# Redesigning a nanobody against a RelE/ParE family toxin

The target is a type II toxin-antitoxin system RelE/ParE family toxin from a Chloroflexota bacterium, and the binder is a nanobody (VHH). Every structure and binding outcome described here is a computational prediction, not a measurement.

Target sequence: MSYHVEVTPPARKEIETLPGYVRAQARQLIGDLRLDPKPPRAVKLRDKPDIYRIWLATRWRIAYKVDEEAKQVLILRVRLKERIDY

Starting nanobody: QVQLQESGGGLVQPGGSLRLSCAASGSTSGIAAEGWYRQPPGKQREWVATILSSGRISYADSVKGRFAISRDNAKNTVYLQMNDLKPEDTAVYYCNAVEDLSQSWGQGTQVTVSS

Predicted complex (target, then binder):
Amino acid sequence: MSYHVEVTPPARKEIETLPGYVRAQARQLIGDLRLDPKPPRAVKLRDKPDIYRIWLATRWRIAYKVDEEAKQVLILRVRLKERIDY
Amino acid sequence: QVQLQESGGGLVQPGGSLRLSCAASGSTSGIAAEGWYRQPPGKQREWVATILSSGRISYADSVKGRFAISRDNAKNTVYLQMNDLKPEDTAVYYCNAVEDLSQSWGQGTQVTVSS
Repeated sequence: MSYHVEVTPPARKEIETLPGYVRAQARQLIGDLRLDPKPPRAVKLRDKPDIYRIWLATRWRIAYKVDEEAKQVLILRVRLKERIDY
Repeated sequence: QVQLQESGGGLVQPGGSLRLSCAASGSTSGIAAEGWYRQPPGKQREWVATILSSGRISYADSVKGRFAISRDNAKNTVYLQMNDLKPEDTAVYYCNAVEDLSQSWGQGTQVTVSS
């Protein structure tokens, strides 16, 4: 079972600004969502129907929409869990 | 919040054409993606087409070459031009919009392709 995955412009811009090793992990993780969009480490957002988040390289999160009936995954945001300053 | 209203559905013979419209109102400035979905009688809803705010367009294999999605930003309206319609295109068509982590759905418009 395979999903159609699209990356929205906001998420694409956020991915482009990631450190190189994080960006590589993001691409791999997004690719994996085509086959399993709800892996054990994904968390469904309480107040947002069909919206999930998943940890990326410890400090980042990917937020995405899953429509099981439509077999659609839409990558919405890629952001730090919290701001990290020196 | 975004409100969506579909229009343009109807009864058409095989080989015919229809143009669906999805007018968006409310706080539309942050929409990142819009799309069309359909639910055939007795079947699960399926994805048809997506247009991202960048203008990137994607189609389901079953409609490629026959359907065209487009957007008129001045009217906040997304269209689905459906050509060479077939009986299997019979469904309720829904539009969807995604802004940040929120999504909105229209109420649907019926398309029936029959002799």

Residues are numbered sequentially along each chain, not by an antibody scheme.

The starting design lies across several strands of the target and the beginning of a helix. In CDR1, Ala32 rests against target Thr8 and Pro10. In CDR2, Leu52 and Ser54 meet target Pro9, while Arg56 and Ser58 bond to target Glu6. CDR3 covers target Leu74 and Leu76 and makes polar contacts with target Lys48, Lys65 and Arg77. The framework also takes part: its Arg45 forms salt bridges with target Asp67 and Glu69, and its Trp47 lies against target His4, Ala70 and Gln72.

Each trial makes replacements in the best design so far and is compared with it.

## Trial 1: S53W + V98Y

Ser53 in CDR2 only grazes target Pro9, and Val98 in CDR3 rests on target Leu74 and Leu76. The interaction made by the variant is predicted to keep about the strength of the starting design, which stays in place.

The binder shifts, with Trp53 against target Pro9 and Tyr98 against target Lys65. Framework Arg45 loses its salt bridge to target Asp67, while binder Leu52 gains contacts, so gains and losses may cancel.

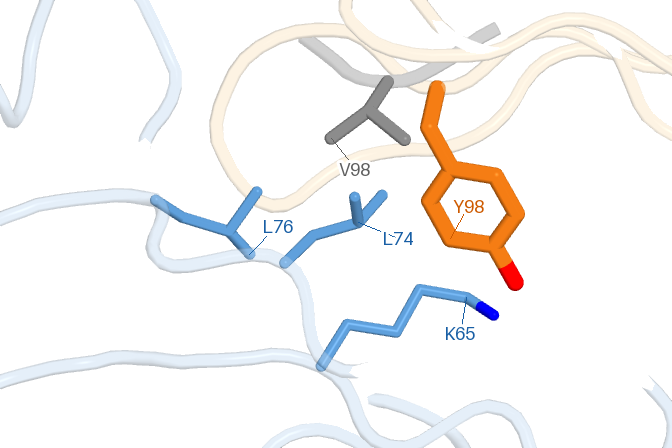
V98Y beside target Lys65, Leu74 and Leu76, with the old side chain in gray, the new one in orange and target residues in blue. Throughout, dashed lines are the polar contacts of just the one model drawn; the discussion ignores those that don't recur across predictions.

## Trial 2: L52G

Leu52 in CDR2 lies against target Pro9. Carrying L52G, the binder is predicted to interact far more weakly with the target.

The variant has no reliable placement. Glycine removes the side chain and loosens the backbone, so the loop probably loses both a hydrophobic contact and some of its shape.

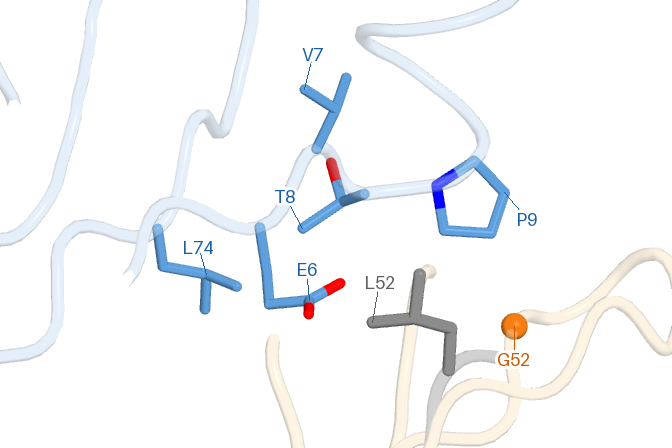
L52G near target Glu6, Thr8, Pro9 and Leu74.

## Trial 3: S58D + L101I

Ser58 in CDR2 hydrogen-bonds to target Glu6, and Leu101 in CDR3 sits against target Lys48 and Leu76. The computed outcome is a strongly destabilized complex.

No dependable binding position emerges. Aspartate would put a negative charge beside target Glu6, and isoleucine branches closer to the backbone than leucine does. Either could be responsible.

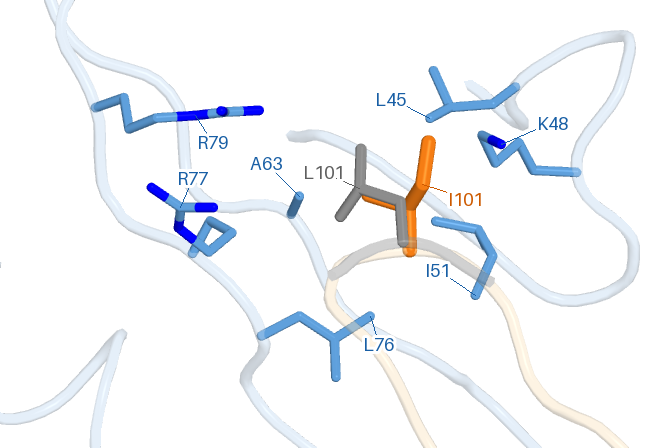
L101I overlaid on the earlier design's pose, near target Lys48, Leu76 and Arg77.

## Trial 4: A32D

Ala32 in CDR1 touches target Thr8 and Pro10. The variant's modelled interaction gains greatly in strength, and it becomes the best design so far.

Asp32 touches the same residues and forms no salt bridge. Farther away, framework Tyr37 meets target Gln72, and framework Arg45 adds a backbone hydrogen bond to target Glu69. The local contacts do not explain so large a gain, though a negative charge may suit this arginine-rich target.

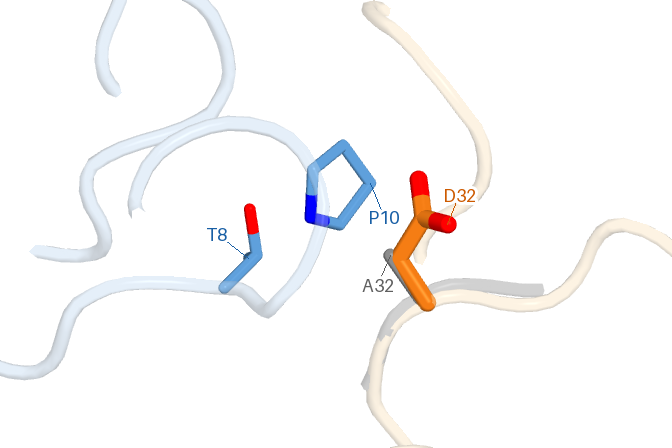
A32D beside target Thr8 and Pro10.

## Trial 5: D100T

Asp100 in CDR3 forms a salt bridge with target Arg77. With D100T, the binder is expected to hold the target far more weakly than the best design so far does.

The model cannot place this variant with confidence. Threonine can hydrogen-bond but has no charge, which suggests that the salt bridge is an important anchor.

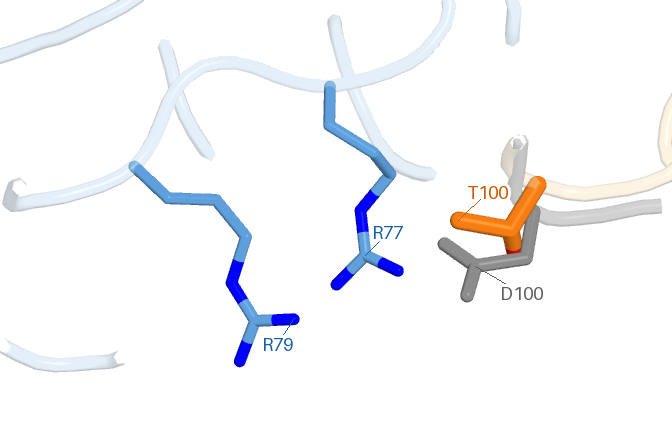
D100T near target Arg77 and Arg79.

## Trial 6: D32N + E99K

Asp32 lies against target Thr8 and Pro10, while Glu99 in CDR3 has no consistent partner on the target. The pair is predicted to destabilize the complex severely.

Asn32 keeps only the contact with target Pro10, and Lys99 finds no steady partner. Hydrogen bonds from binder Arg45 to target Glu69 and from binder Thr50 to target Glu6 disappear. Both replacements make the binder more positive, which may be unfavorable here, but their effects cannot be separated.

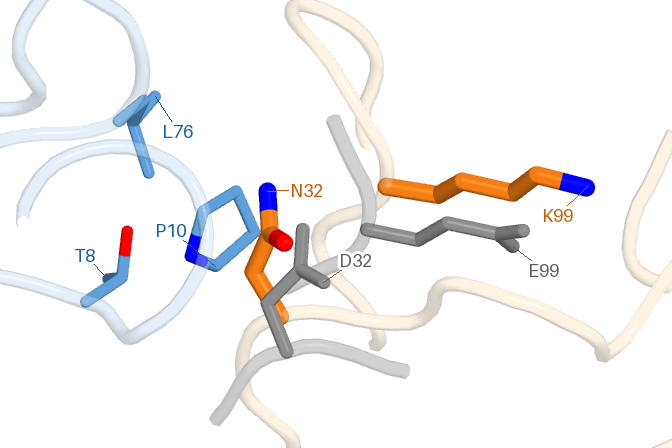
D32N + E99K with target Thr8, Pro10 and Leu76.

## Trial 7: L101Y + S102W

In CDR3, Leu101 now touches target Lys48, Leu76 and Arg77, and Ser102 hydrogen-bonds to target Lys48. The variant's predicted interaction loses strength against the best design so far.

Tyr101 extends to target Ala63, Ile84 and Asp85 and bonds to the backbone of Ile84. Trp102, however, only brushes target Lys48, and the hydrogen bonds of binder Arg45 and Thr50 are again lost. The wider contact apparently fails to repay these losses.

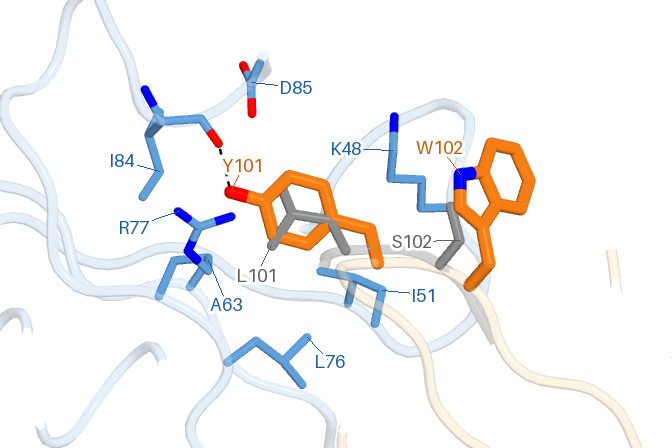
L101Y + S102W among target Lys48, Ala63, Leu76, Arg77, Ile84 and Asp85.

## Trial 8: S53G + L101K

Ser53 makes slight contact with target Pro9, and Leu101 lies among target Lys48, Leu76 and Arg77. Carrying both replacements, the binder forms a far weaker predicted interaction.

Its position on the target becomes uncertain. Lysine would bring a positive charge close to two others, a plausible cause, although glycine may also unsettle CDR2.

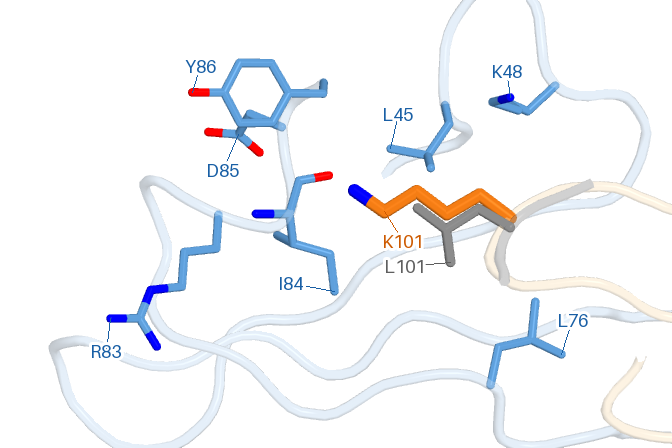
L101K overlaid on the earlier design's pose, near target Lys48, Leu76 and Arg83.

## Trial 9: S54W

Ser54 in CDR2 sits at the edge of target Pro9. The modelled outcome of S54W is a much less stable complex.

Trp54 spreads over target Pro9, Arg12 and Lys13, while binder Arg45 and Thr50 lose their hydrogen bonds to target Glu69 and Glu6. A bulky ring against this charged helix may disturb how the rest of the binder sits.

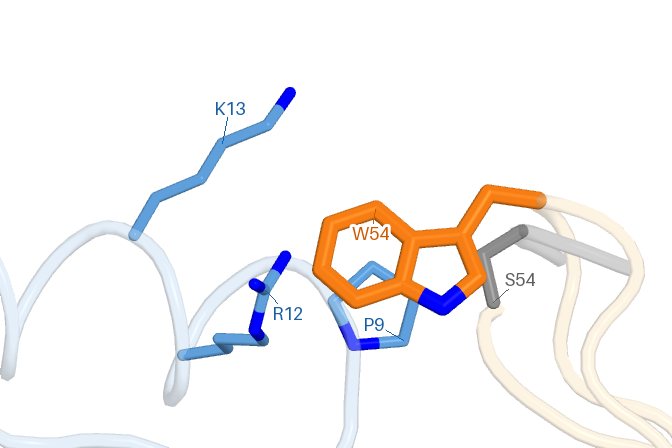
S54W beside target Pro9, Arg12 and Lys13.

## Trial 10: S54D + S102N

Ser54 lightly touches target Pro9, and Ser102 hydrogen-bonds to target Lys48. The interaction gains predicted strength, so both replacements join A32D in the best design so far.

Asp54 sits more closely against target Pro9, Asn102 preserves the bond to target Lys48, and binder Arg56 settles against target Arg12. A small acidic residue plausibly suits the positive helix nearby, but the gain belongs to the pair.

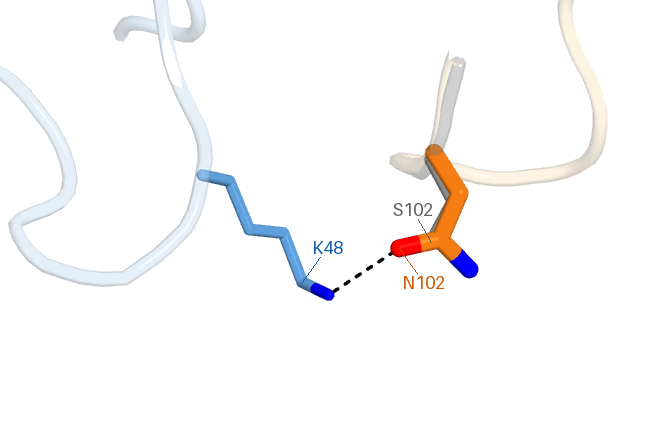
S102N beside target Lys48.

## Trial 11: R56S + N102S

Arg56 in CDR2 lies against target Arg12 despite their like charges, and Asn102 bonds to target Lys48. With these replacements, computed binding is far weaker.

The variant finds no trustworthy pose. Earlier designs tolerated Ser102, so shortening residue 56 is the likelier cause, though it is not tested alone. Any relief from charge repulsion seems insufficient to compensate.

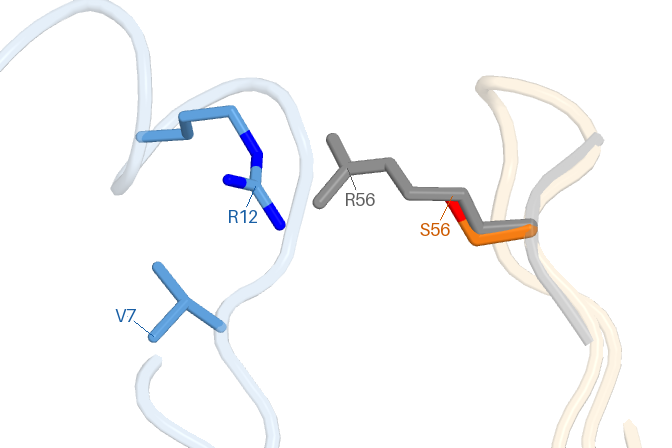
R56S overlaid on the earlier design's pose, near target Val7 and Arg12.

## Trial 12: D32Y + D54S

Asp32 contacts target Thr8 and Pro10, and Asp54 contacts target Pro9. These replacements are predicted to destabilize the complex greatly.

Tyr32 touches the same two residues, Ser54 returns to a glancing contact, and the hydrogen bonds of binder Arg45 and Thr50 to target Glu69 and Glu6 go missing. As in trial 6, removing acidic residues accompanies a large loss, consistent with a role for charge.

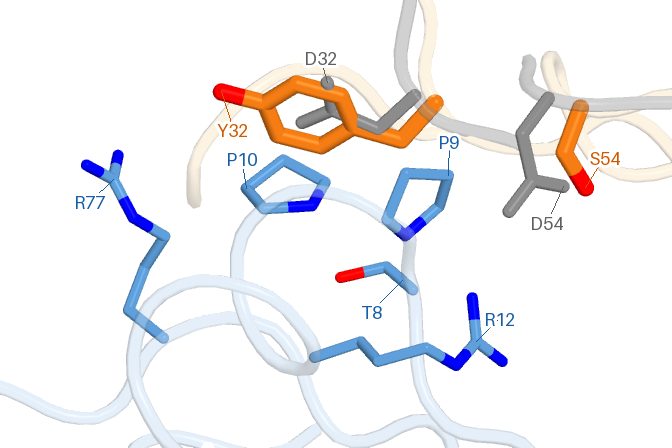
D32Y + D54S with target Thr8, Pro9, Pro10 and Arg12.

## Trial 13: E34I + L52F

Glu34 in CDR1 makes no lasting contact with the target, and Leu52 touches target Pro9. The variant's predicted interaction gains strength, and both replacements are carried forward.

Phe52 covers target Glu6, Thr8, Pro9 and Leu74, although binder Thr50 loses its bond to Glu6. The flat ring probably fills this surface better than leucine. Ile34 has no steady target contact, but it could contribute indirectly.

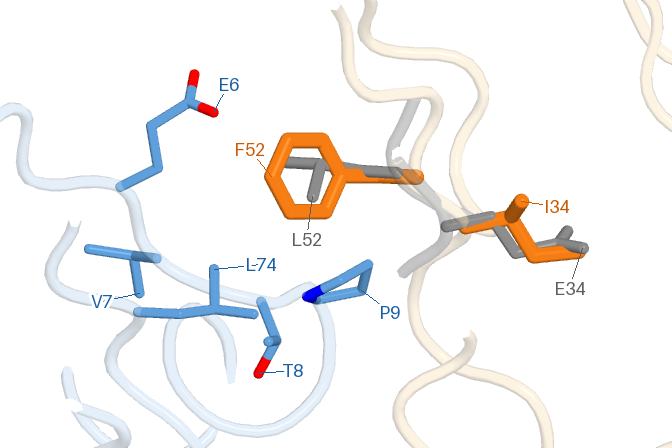
E34I + L52F with target Glu6, Thr8, Pro9 and Leu74.

## Trial 14: T50Y

Thr50 in CDR2 now only skims target Glu6 and Gln72. Carrying T50Y, the binder is predicted to bind far more weakly than the best design so far.

It adopts a different pose, with Tyr50 against target Pro9. The original arrangement probably has too little room for this ring.

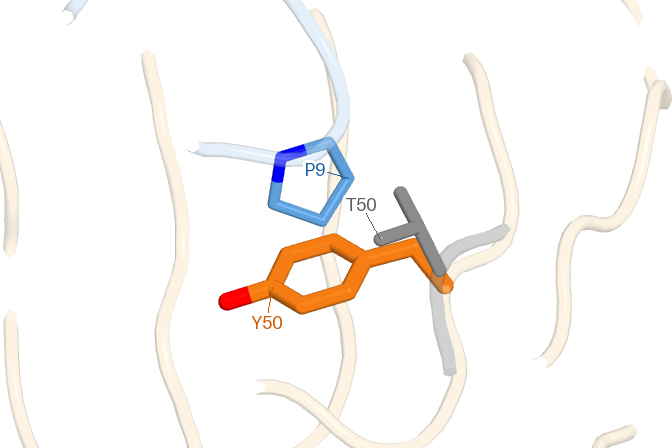
T50Y near target Pro9, with the earlier binder overlaid on the variant's pose.

## Trial 15: R56Y

Arg56 hydrogen-bonds to the backbone of target Val7 and lies against target Arg12. R56Y leaves the computed stability of the complex about unchanged, and Arg56 is retained.

Tyr56 makes only light contact with target Glu6 and Arg12. Losing the hydrogen bond may be offset by removing the repulsion. Together with trial 11, this hints that size matters more here than positive charge.

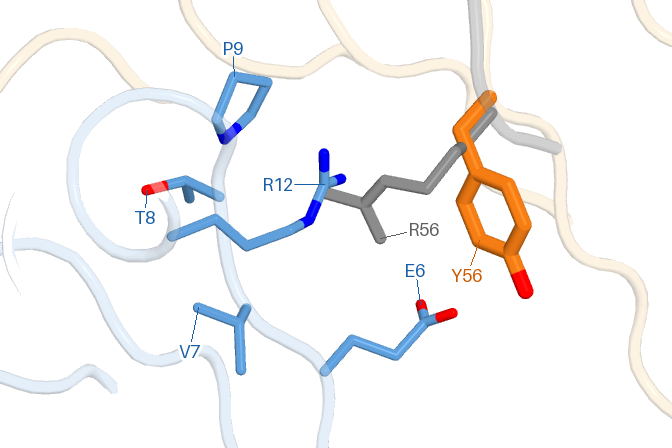
R56Y near target Glu6, Val7 and Arg12.

## Trial 16: T50R + V98W

Thr50 sits just within reach of target Glu6 and Gln72, and Val98 rests on target Leu74. The variant's modelled interaction loses strength against the best design so far.

Arg50 forms a salt bridge with target Glu6 and a hydrogen bond with target Gln72, while Trp98 contacts target Ile51, Lys65, Leu74 and Leu76. Framework Tyr37, however, loses its hold on target Ala70 and Gln72. The larger side chains may gain their contacts at the framework's expense.

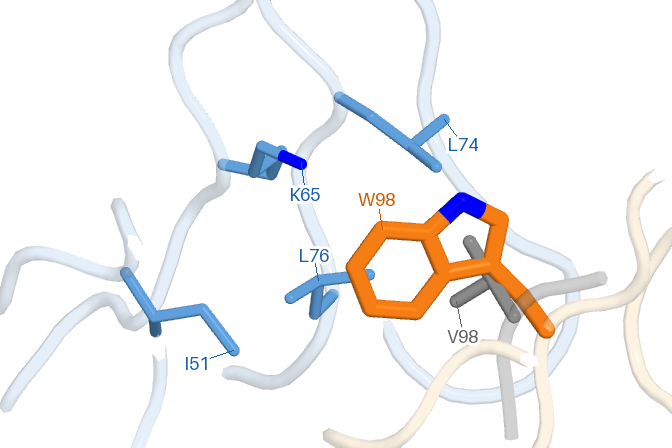
V98W among target Ile51, Lys65, Leu74 and Leu76.

## Trial 17: F52H

Phe52 spans target Glu6, Thr8, Pro9 and Leu74. With F52H, the predicted interaction roughly matches that of the best design so far, which keeps Phe52.

His52 touches only target Glu6 and Pro9, but it hydrogen-bonds to Glu6, as binder Thr50 does once more. These polar bonds may make up for the smaller ring.

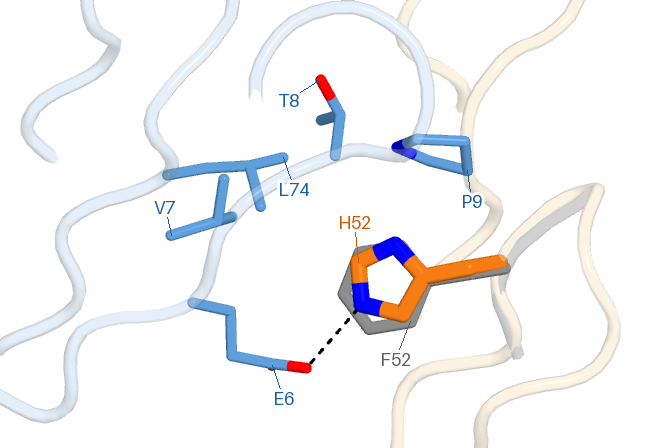
F52H near target Glu6, Thr8, Pro9 and Leu74.

## Trial 18: S53I + L101W

Ser53 is in marginal contact with target Pro9, and Leu101 sits against target Lys48, Leu76 and Arg77. The predicted result is a sharply destabilized complex.

Ile53 rests on target Pro9. Trp101 touches target Lys48, Ala63 and Arg77 but no longer Leu76. A poor fit at 101 would agree with the earlier trials there, although isoleucine may share responsibility.

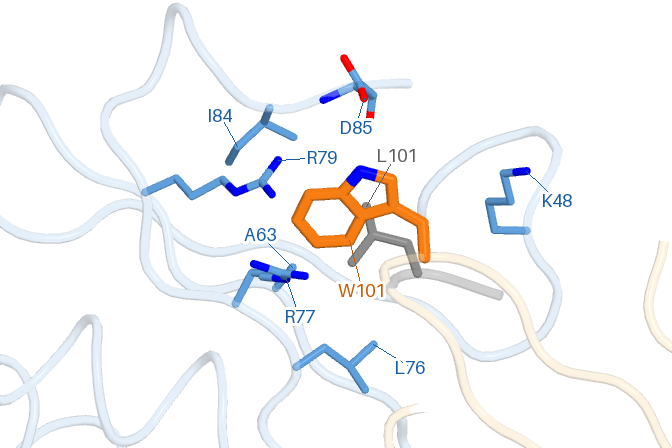
L101W near target Lys48, Ala63, Leu76 and Arg77.

## Trial 19: F52Y + S53K

Phe52 covers target Glu6, Thr8, Pro9 and Leu74, next to the faint contact between binder Ser53 and target Pro9. The variant is expected to keep about the strength of the best design so far, and it is not adopted.

Tyr52 retains the ring's contacts and adds a hydrogen bond to target Glu6, while Lys53 reaches target Pro9 and Pro10. The contacts do not explain why these additions bring no net gain.

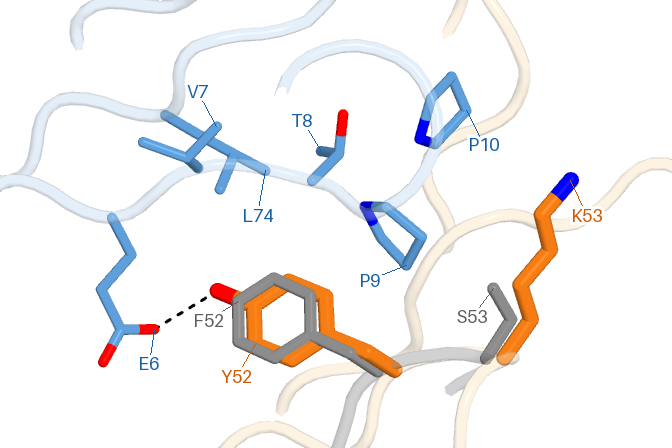
F52Y + S53K with target Glu6, Thr8, Pro9, Pro10 and Leu74.

## The final design

The best design overall comes from trial 13 and carries A32D + E34I + L52F + S54D + S102N.

Final nanobody: QVQLQESGGGLVQPGGSLRLSCAASGSTSGIDAIGWYRQPPGKQREWVATIFSDGRISYADSVKGRFAISRDNAKNTVYLQMNDLKPEDTAVYYCNAVEDLNQSWGQGTQVTVSS

Its predicted binding is far stronger than that of the starting design, and its interface is modelled with confidence. In this model, binder Asp54 also forms a salt bridge with target Arg12.

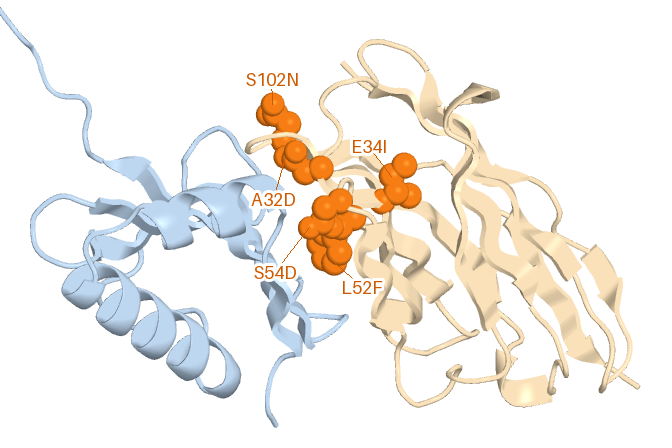
The whole final complex, with the target in pale blue, the binder in pale orange and side chains that differ from the start as orange spheres.

## What this target wants from a binder

The predictions favor acidic side chains at several binder positions. The clearest single-replacement evidence is for Asp32, beside target Pro10, and Asp100, paired with target Arg77. Asp54 near target Arg12 fits the pattern, though it arrived with Asn102, which maintains a hydrogen bond to target Lys48.

Over target Glu6, Thr8, Pro9 and Leu74, the models favor a ring at binder position 52, where phenylalanine, histidine and tyrosine (tested with Lys53) fare similarly. Position 56 accepts arginine or tyrosine. Leucine remains the best-supported choice at 101, against target Lys48, Leu76 and Arg77, although every alternative came with a second replacement.

The favored designs also preserve the framework contacts of Tyr37, Arg45 and Trp47 around target Asp67 to Gln72, and the hydrogen bonds from binder Ser58 to target Glu6 and from binder Asn96 and Gln103 to target Lys65.

The predictions argue against glycine at 52, threonine at 100, tryptophan at 54 and large side chains at 50. With less certainty, they also disfavor an acid at 58, lysine at 101 and serine at 56. Bulky replacements often add contacts without improving predicted binding, so the models favor added size only where the rest of the interface can stay seated.